Researcher: How does a nanobody grip a surface that mixes acidic side chains, aromatic rings and exposed backbone, replacing the water that their polar groups give up? The target is the bacterial divalent-cation tolerance protein CutA.

Target: MTRSTPKSPIVLAWTSCPDQAGAQAIAATLVGERLAACVNRIGGVSSTYFWDGRLQEDAEVLLVMKTTAARLPDLKARLLTLHPYELPELIAVEVVGGNESYLDWVRQGVALPNEALANED

Starting nanobody: EVQLVESGGGVVQPGGSLRLSCAASGFTFKYASYSWVRQAPGKGPEWVSSIYAGLGLILYADSVKGRFTISRDNSKNTLYLQMNSLRPEDTALYYCAKESWLTHHRRYYSSQGTLVTVSS

Computed backbone of the complex, before any changes:
């Protein structure tokens, strides 16, 4: 029960990109702007979906972004400006636990100086 | 009808420069992503550079970084490729392509191509 400086939950967020070069540039931007502490780029992904009444399969690159619930709105806003899709995938899940030192590393990686707690209310 | 019309090819000496243009019509230019692709004689297509929709995230193949610059002018619906420090291995048919995605589904259109020959 840590009330004086409550920690924002860690979230994992996903998006799909059309290629490695764009995925790398997006990942570098999000980490460089401290919107994610780490972004994993996963190749070998095949996406299956319906389009125009037909089943489609396309190769994509999956980005897994490690950030905090507090930073997620800013990450979303930035990703939507960077992403080449008109309707980009962005879904997130909350991390329920893990290696506490690693989770704190993630929080530090996305923290801002004089951090505003807009999402803490 | 989607149309992409490229121009600016020609013969140039090694070390020289050329600027390729790709005029677009039949769609909203600023909402698409664009690429330059080249095909050297006897070889398959090679991606050169892309510029994404929106903020215009820009990507280059390693073989052209520092020498080529992709740009676009949304007021003229035109994509450009500035090619500097040209080498004989840059000799190829260059064409522009439009790429767009709603979520996963790729839509792709390409031009006919303009020949760039780099020889002494």
């Amino acid at each position: 029960m840590t009330r004086s400086t409550p920690k924002s939950p860690i979230v994992l967020a996903w998006t799909s990109c059309p290629d490695q070069a764009g995925a790398q540039a997006i990942a570098a931007t999000l980490v460089g702007e401290r919107l994610a502490a780490c972004v994993n780029r996963i190749g070998g992904v095949s996406s299956t979906y319906f389009w125009d009444g037909r089943l489609q399969e396309d190769a994509e690159v999956l980005l897994v972004m490690k950030t905090t619930a507090a930073r997620l709105p800013d990450l979303k806003a930035r990703l939507l400006t960077l992403h080449p899709y008109e309707l980009p995938e962005l879904i997130a899940v909350e991390v329920v636990g893990g290696n506490e030192s690693y989770l704190d590393w993630v929080r530090q990686g996305v923290a801002l100086p004089n951090e505003a707690l807009a999402n803490e209310d | 009808e989607v149309q992409l019309v490229e121009s600016g090819g020609g013969v140039v000496q090694p070390g020289g420069s050329l600027r390729l243009s790709c005029a677009a019509s039949g769609f909203t230019f600023k909402y698409a992503s664009y690429s330059w692709v080249r095909q050297a004689p006897g070889k398959g297509p090679e991606w050169v550079s892309s510029i994404y929709a929106g903020l215009g995230l820009i990507l280059y193949a390693d073989s052209v970084k520092g020498r080529f610059t992709i740009s676009r002018d949304n007021s003229k619906n035109t994509l450009y490729l500035q090619m500097n420090s040209l080498r004989p291995e840059d000799t190829a048919l260059y064409y522009c392509a439009k790429e767009s995605w709603l979520t996963h589904h790729r839509r792709y259109y390409s031009s006919q191509g303009t020949l760039v020959t780099v020889s002494s």

Modeller: The structures and binding outcomes here are all computed, with nothing measured in the lab. Numbering runs sequentially along each chain, without an antibody scheme, and every substitution is in the binder.

Researcher: Does p.Leu57Ile/p.His104Tyr help, hurt or do neither?

Modeller: It hurts predicted binding badly. In the start, Leu57 in CDR2 rests on target Ala25, while His104 in CDR3 lies against target Tyr49 and hydrogen-bonds to target Glu60. The variant cannot be placed reliably. Tyrosine may be too long for the histidine's site, but neither change is isolated.

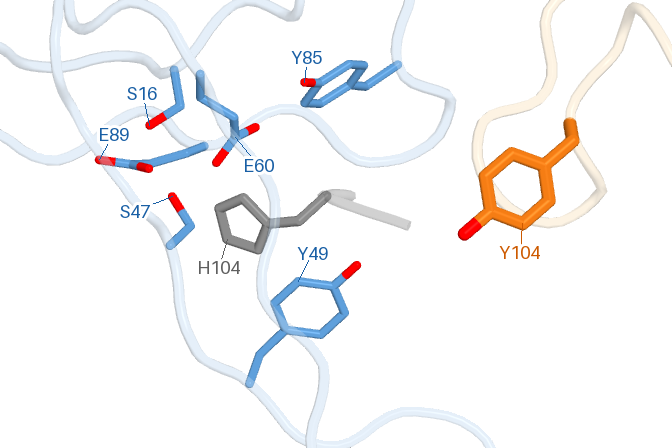
The p.His104Tyr change is laid onto the earlier pose, old side chain gray and new orange, with target residues including Tyr49 and Glu60 in blue. Dashes in these pictures mark polar contacts in a single prediction; some don't hold up in repeat predictions, and the text doesn't count them.

Researcher: Does p.Trp101Ile/p.Thr103Val bind more tightly than the start?

Modeller: No, modelled binding is far weaker. In CDR3, Trp101 covers target Pro18, Pro84 and Tyr85, and Thr103 hydrogen-bonds to the backbone of target Leu87. No dependable pose emerges. Valine lacks threonine's hydroxyl, which may matter alone or together with the missing ring.

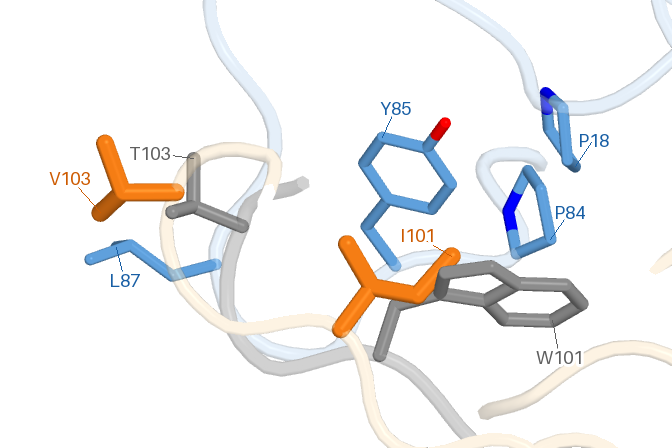
The p.Trp101Ile/p.Thr103Val changes appear with target Pro18, Pro84, Tyr85 and Leu87.

Researcher: Assess whether p.Tyr31Lys/p.Leu57Tyr damages binding.

Modeller: It doesn't; predicted binding improves, making this the current lead. Tyr57 trades leucine's contact with target Ala25 for Ala21 and Gly22 on the same helix, and hydrogen-bonds to target Asp19. Binder position 31, in CDR1, has no lasting contact either way. Binder Ala53 reaches target Pro84 as binder Tyr52 and Trp101 leave it, and binder Leu55 gains a backbone bond to target Leu82. The benefit may come from CDR2 resettling.

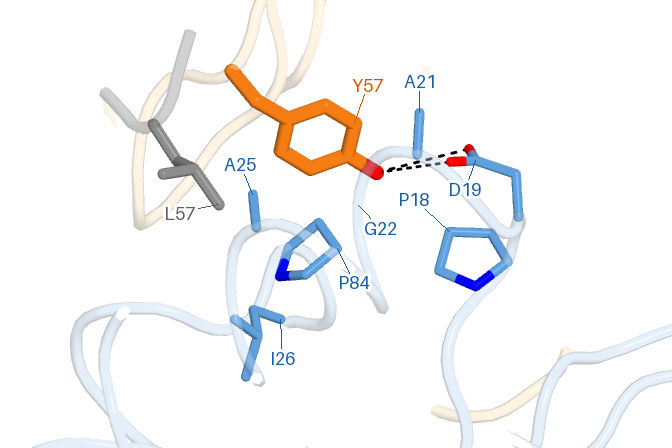
The p.Leu57Tyr change is shown with target Asp19, Ala21, Gly22 and Ala25.

Researcher: How would you rate p.Ala53Gln/p.His105Val?

Modeller: It is predicted to hurt severely. The lead's Ala53 fits against target Pro84, and its His105 both touches and hydrogen-bonds to Tyr49 and Trp51 on a target strand. The variant's placement is uncertain; glutamine may crowd the proline, and valine's side chain cannot hydrogen-bond.

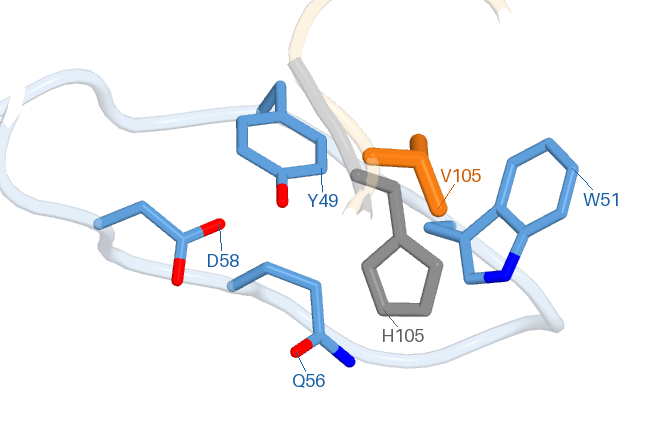
The p.His105Val change appears with target Tyr49, Trp51, Gln56 and Asp58.

Researcher: Is p.Leu102Ser/p.His105Pro tighter than the current lead?

Modeller: No, it is computed to be much weaker. Binder Leu102 nestles against target Trp51 and Leu87, pairing backbones with the latter. Serine would shrink that greasy contact, while proline removes binder His105's ring and constrains the loop. Without a credible pose, both explanations are inferences.

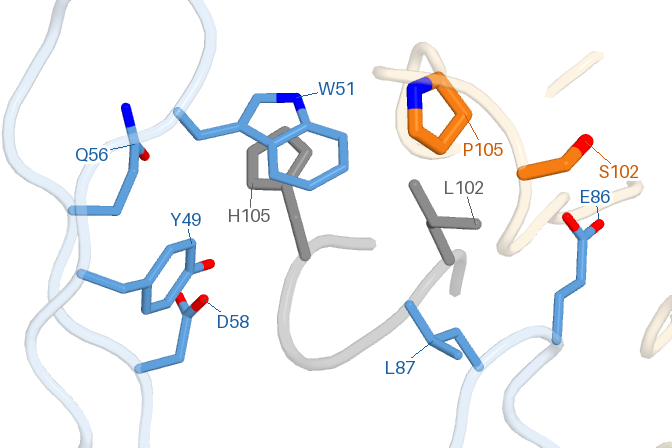
The p.Leu102Ser/p.His105Pro changes are laid onto the earlier pose beside target Tyr49, Trp51 and Leu87.

Researcher: Does p.Leu102Glu/p.His104Asn damage binding?

Modeller: It does; predicted binding suffers greatly, and no convincing complex forms. Glutamate would put a charge against target Trp51 and Leu87, near the target's acidic Glu86. Asparagine may fall short of target Glu60, which histidine reaches.

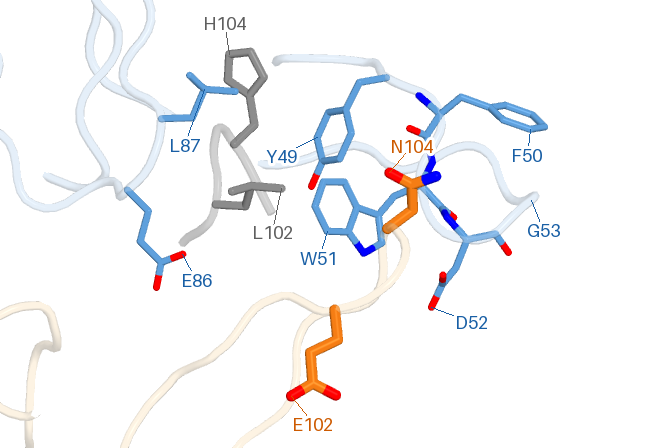
The p.Leu102Glu/p.His104Asn changes are overlaid on the earlier pose with target Tyr49, Trp51, Glu86 and Leu87.

Researcher: Rate p.Phe29Ser: helpful, harmful or neutral?

Modeller: Neutral in the prediction, so the lead stands. In CDR1, Phe29 has no persistent partner, whereas serine hydrogen-bonds to target Glu86, and binder Lys31 now reaches the target backbone at Leu80, His83 and Tyr85. Losses at binder Ala53 and Leu55 may offset these gains.

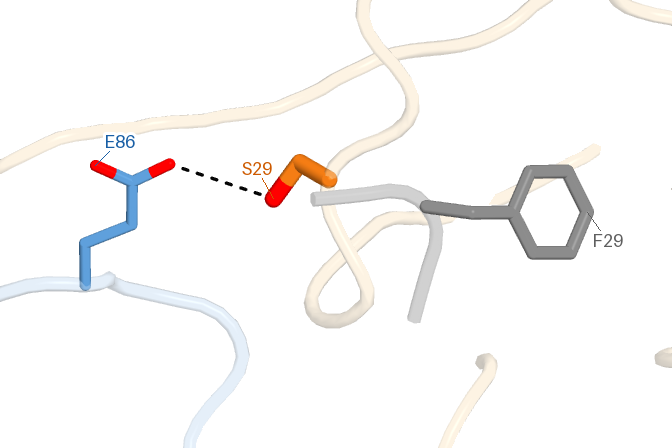
The p.Phe29Ser change is shown with target Glu86.

Researcher: Does p.Gly54Gln tighten binding?

Modeller: No, expected binding is weaker. Gly54 in CDR2 only grazes target Thr81, Leu82 and His83. A long glutamine may not fit there, though the variant's pose is too uncertain to tell.

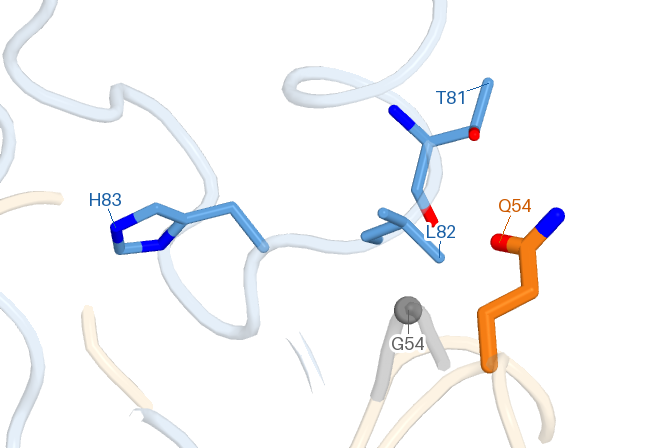
The p.Gly54Gln change appears with target Thr81, Leu82 and His83.

Researcher: Is p.Tyr57Arg/p.His104Asn damaging?

Modeller: It is; modelled binding falls sharply, with no trustworthy pose. The lead's hydrogen-bond partners for target Asp19 and Glu60 are both replaced. Arginine could in principle pair with aspartate, but any such benefit does not rescue the combination.

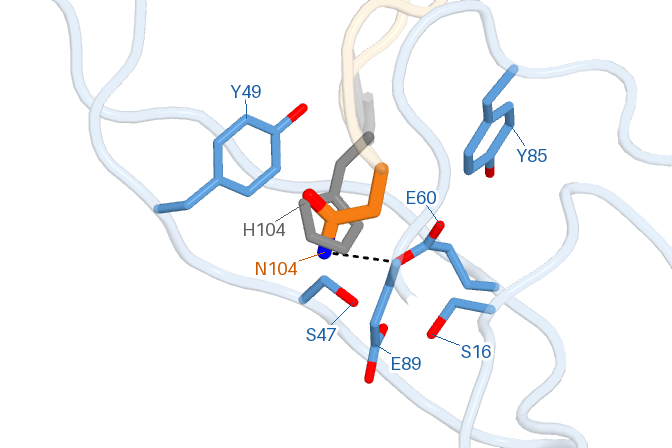
The p.His104Asn change is shown with target Tyr49, Glu60, Tyr85 and Glu89.

Researcher: Does p.Arg107Lys help or hurt?

Modeller: Neither, by prediction, and it is not carried forward. Arginine at this CDR3 position makes no sustained contact, and lysine keeps the charge while merely brushing target Trp51. A backbone bond to target Leu87 shifts from binder Leu102 to Thr103, whose side-chain bond is lost.

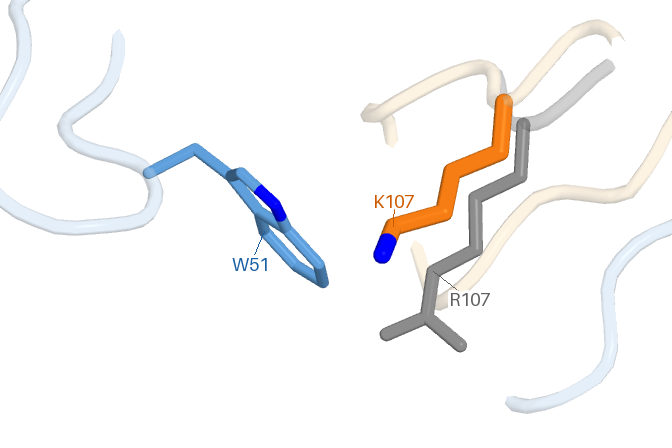
The p.Arg107Lys change appears with target Trp51.

Researcher: Does p.Leu55Thr/p.Trp101Ile bind more tightly?

Modeller: No, predicted binding is essentially unchanged, and the lead stays. Thr55 retains leucine's contacts with target Ala25 and Leu82. Ile101 loses target Pro18 but keeps Tyr85 and the backbone bond to target Glu86. The indole thus seems dispensable here, casting suspicion on p.Thr103Val in the earlier pair, although the backgrounds differ.

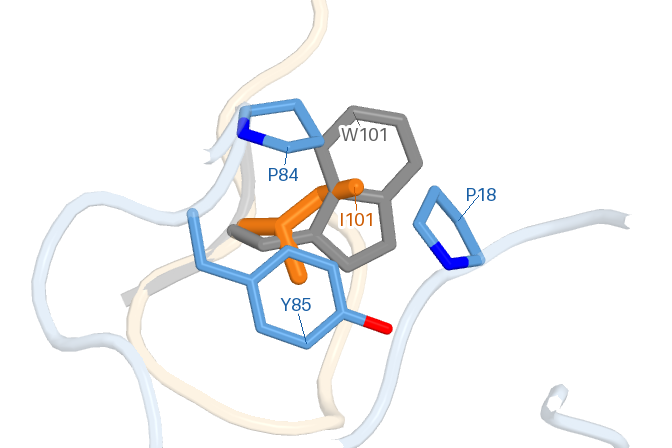
The p.Trp101Ile change is shown with target Pro18, Pro84 and Tyr85.

Researcher: Assess whether p.Ser33Arg harms binding.

Modeller: It doesn't; computed binding improves greatly, and this becomes the current lead. Ser33 in CDR1 scarcely reaches target Pro84, while arginine forms a salt bridge with target Asp19, so length and positive charge probably explain the gain. Binder Lys31 also engages the backbone of target Leu80 and His83. Binder Tyr57 gives up its bond to that aspartate, and binder Leu55 its backbone bond to target Leu82.

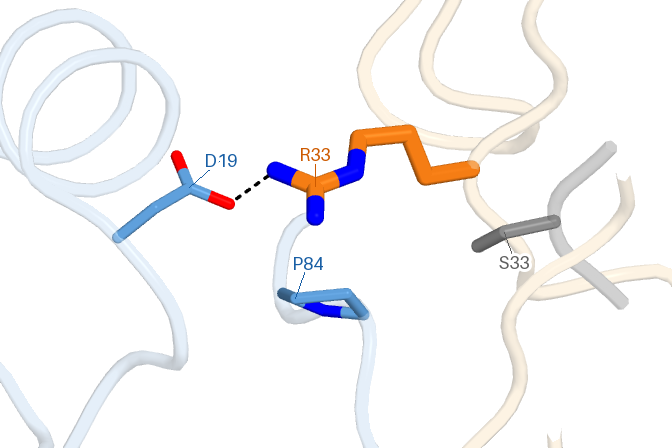
The p.Ser33Arg change appears with target Asp19 and Pro84.

Researcher: What is your rating of p.Trp101Leu/p.His104Asn?

Modeller: It hurts predicted binding heavily, leaving the pose unresolved. The lead's Trp101 spans target Pro18, Pro84 and Tyr85, and its His104 bonds to target Glu60. Since isoleucine can be tolerated at binder position 101, losing the histidine is the likelier cause.

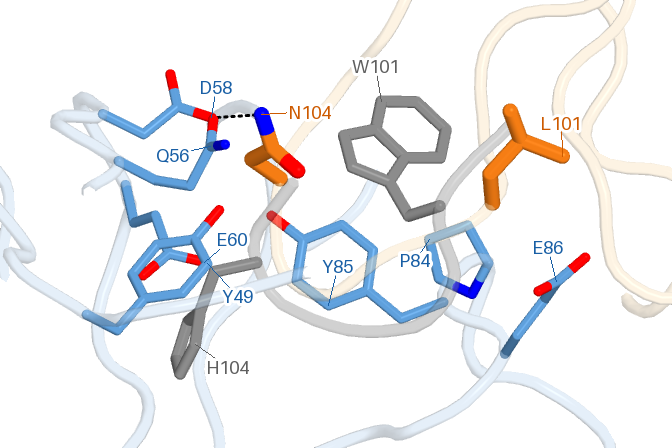
The p.Trp101Leu/p.His104Asn changes are shown with target Tyr49, Glu60, Pro84 and Tyr85.

Researcher: Is binding tighter with p.Trp101Tyr/p.His105Pro?

Modeller: No, it is modelled as far weaker, without a reliable placement. Tyrosine still offers a ring to target Tyr85, but proline has neither the imidazole that meets target Tyr49 and Trp51 nor a backbone NH. That makes proline the stronger suspect.

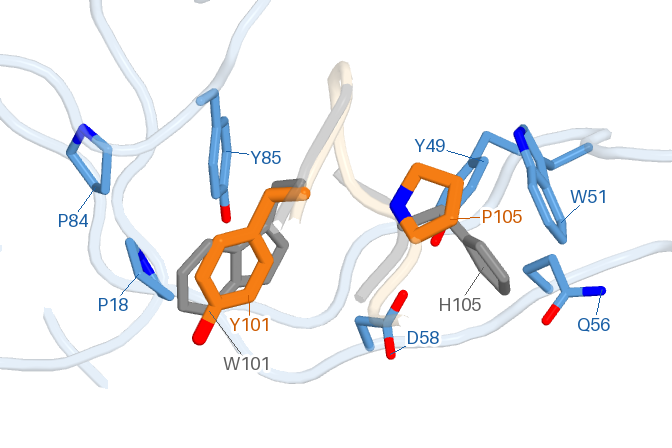
The p.Trp101Tyr/p.His105Pro changes appear with target Pro18, Tyr49, Trp51 and Tyr85.

Researcher: Does p.Gly54Ser/p.Tyr57Leu impair binding?

Modeller: It doesn't; predicted binding improves, and both substitutions enter the current lead. Where glycine skims target Thr81, serine hydrogen-bonds to the backbone of target Leu82, perhaps fitting where glutamine cannot. Binder position 57 moves from target Ala25 to Ala21, and binder Leu55 gains target Gly22. With binder Arg33 serving target Asp19, tyrosine's hydroxyl may be redundant, but neither substitution earns sole credit.

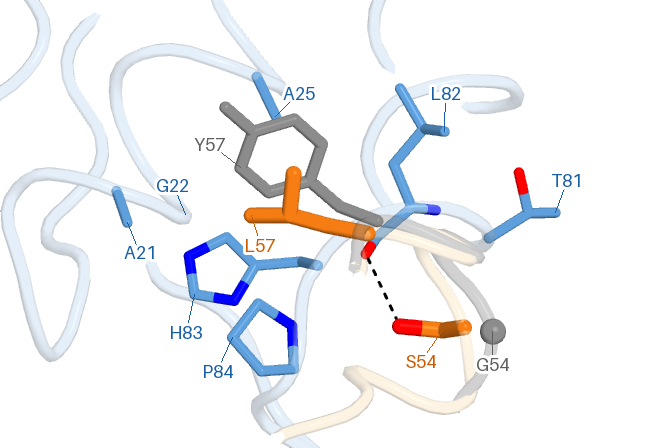
The p.Gly54Ser/p.Tyr57Leu changes are shown with target Ala21, Gly22, Ala25, Thr81 and Leu82.

Researcher: Is p.Trp101Met/p.His105Leu helpful, harmful or neutral?

Modeller: Very harmful to expected binding. Met101 loses target Pro84 but keeps tryptophan's other contacts. Leu105 still lies against target Tyr49 and Trp51, keeps its backbone bond and adds target Gln56, yet loses the side-chain hydrogen bond to that tyrosine. Packing alone may be insufficient there, though methionine could contribute.

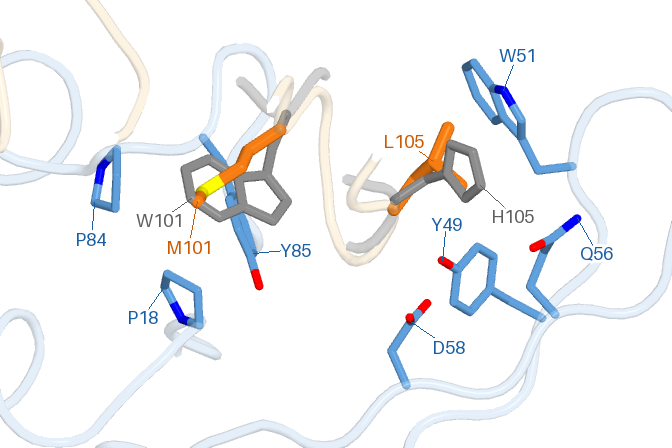
The p.Trp101Met/p.His105Leu changes appear with target Tyr49, Trp51, Gln56, Pro84 and Tyr85.

Researcher: Does p.Phe29Ser/p.Leu102Ile bind more tightly than the current lead?

Modeller: No, computed binding is about the same, so neither is kept. Binder Phe29 now rests on target Glu86, and serine substitutes a hydrogen bond. Ile102 shifts its packing from target Leu87 to Glu86 while keeping backbone bonds to both and contact with target Trp51, suggesting that a similar hydrophobic side chain suffices.

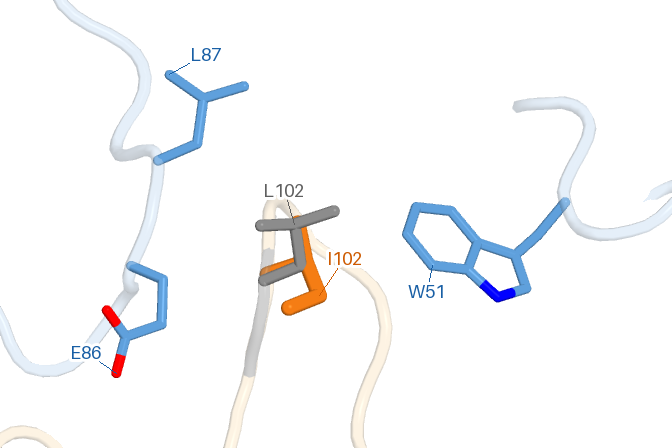
The p.Leu102Ile change is shown with target Trp51, Glu86 and Leu87.

Researcher: Which design ranks highest overall?

Modeller: The one carrying p.Tyr31Lys/p.Ser33Arg/p.Gly54Ser, with position 57 back at leucine. It is predicted to bind far better than the start, with a confidently modelled interface.

Its sequence: EVQLVESGGGVVQPGGSLRLSCAASGFTFKKARYSWVRQAPGKGPEWVSSIYASLGLILYADSVKGRFTISRDNSKNTLYLQMNSLRPEDTALYYCAKESWLTHHRRYYSSQGTLVTVSS

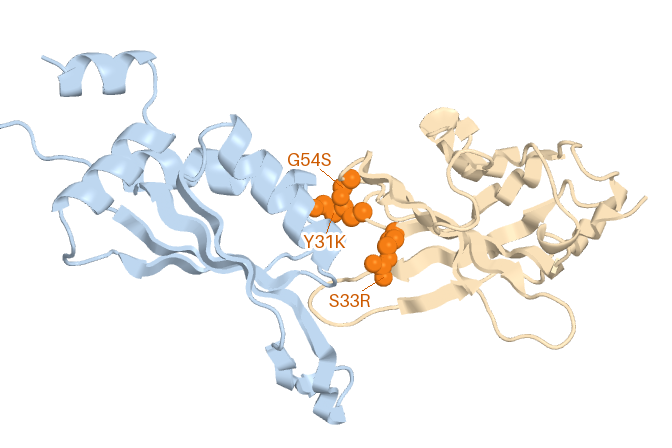
The whole final complex shows the target in pale blue and the binder in pale orange, with side chains that differ from the start as orange spheres.

Researcher: What does this target want from a binder?

Modeller: The predictions favor a CDR3 that pairs backbones with target Glu86 and Leu87. It carries hydrophobic side chains at 101 and 102, a hydroxyl at 103, and histidines at 104 and 105, facing target Glu60 and Tyr49 respectively. Those preferences are inferred from paired substitutions.

The clearest single gain is binder Arg33 opposite target Asp19. Around it, the predictions favor binder Lys31 and a small Ser54 bonding to target backbone, with the binder's Leu55 and Leu57 against the target helix. They argue against a long side chain at binder position 54, a polar or acidic one at 102, and replacing either CDR3 histidine.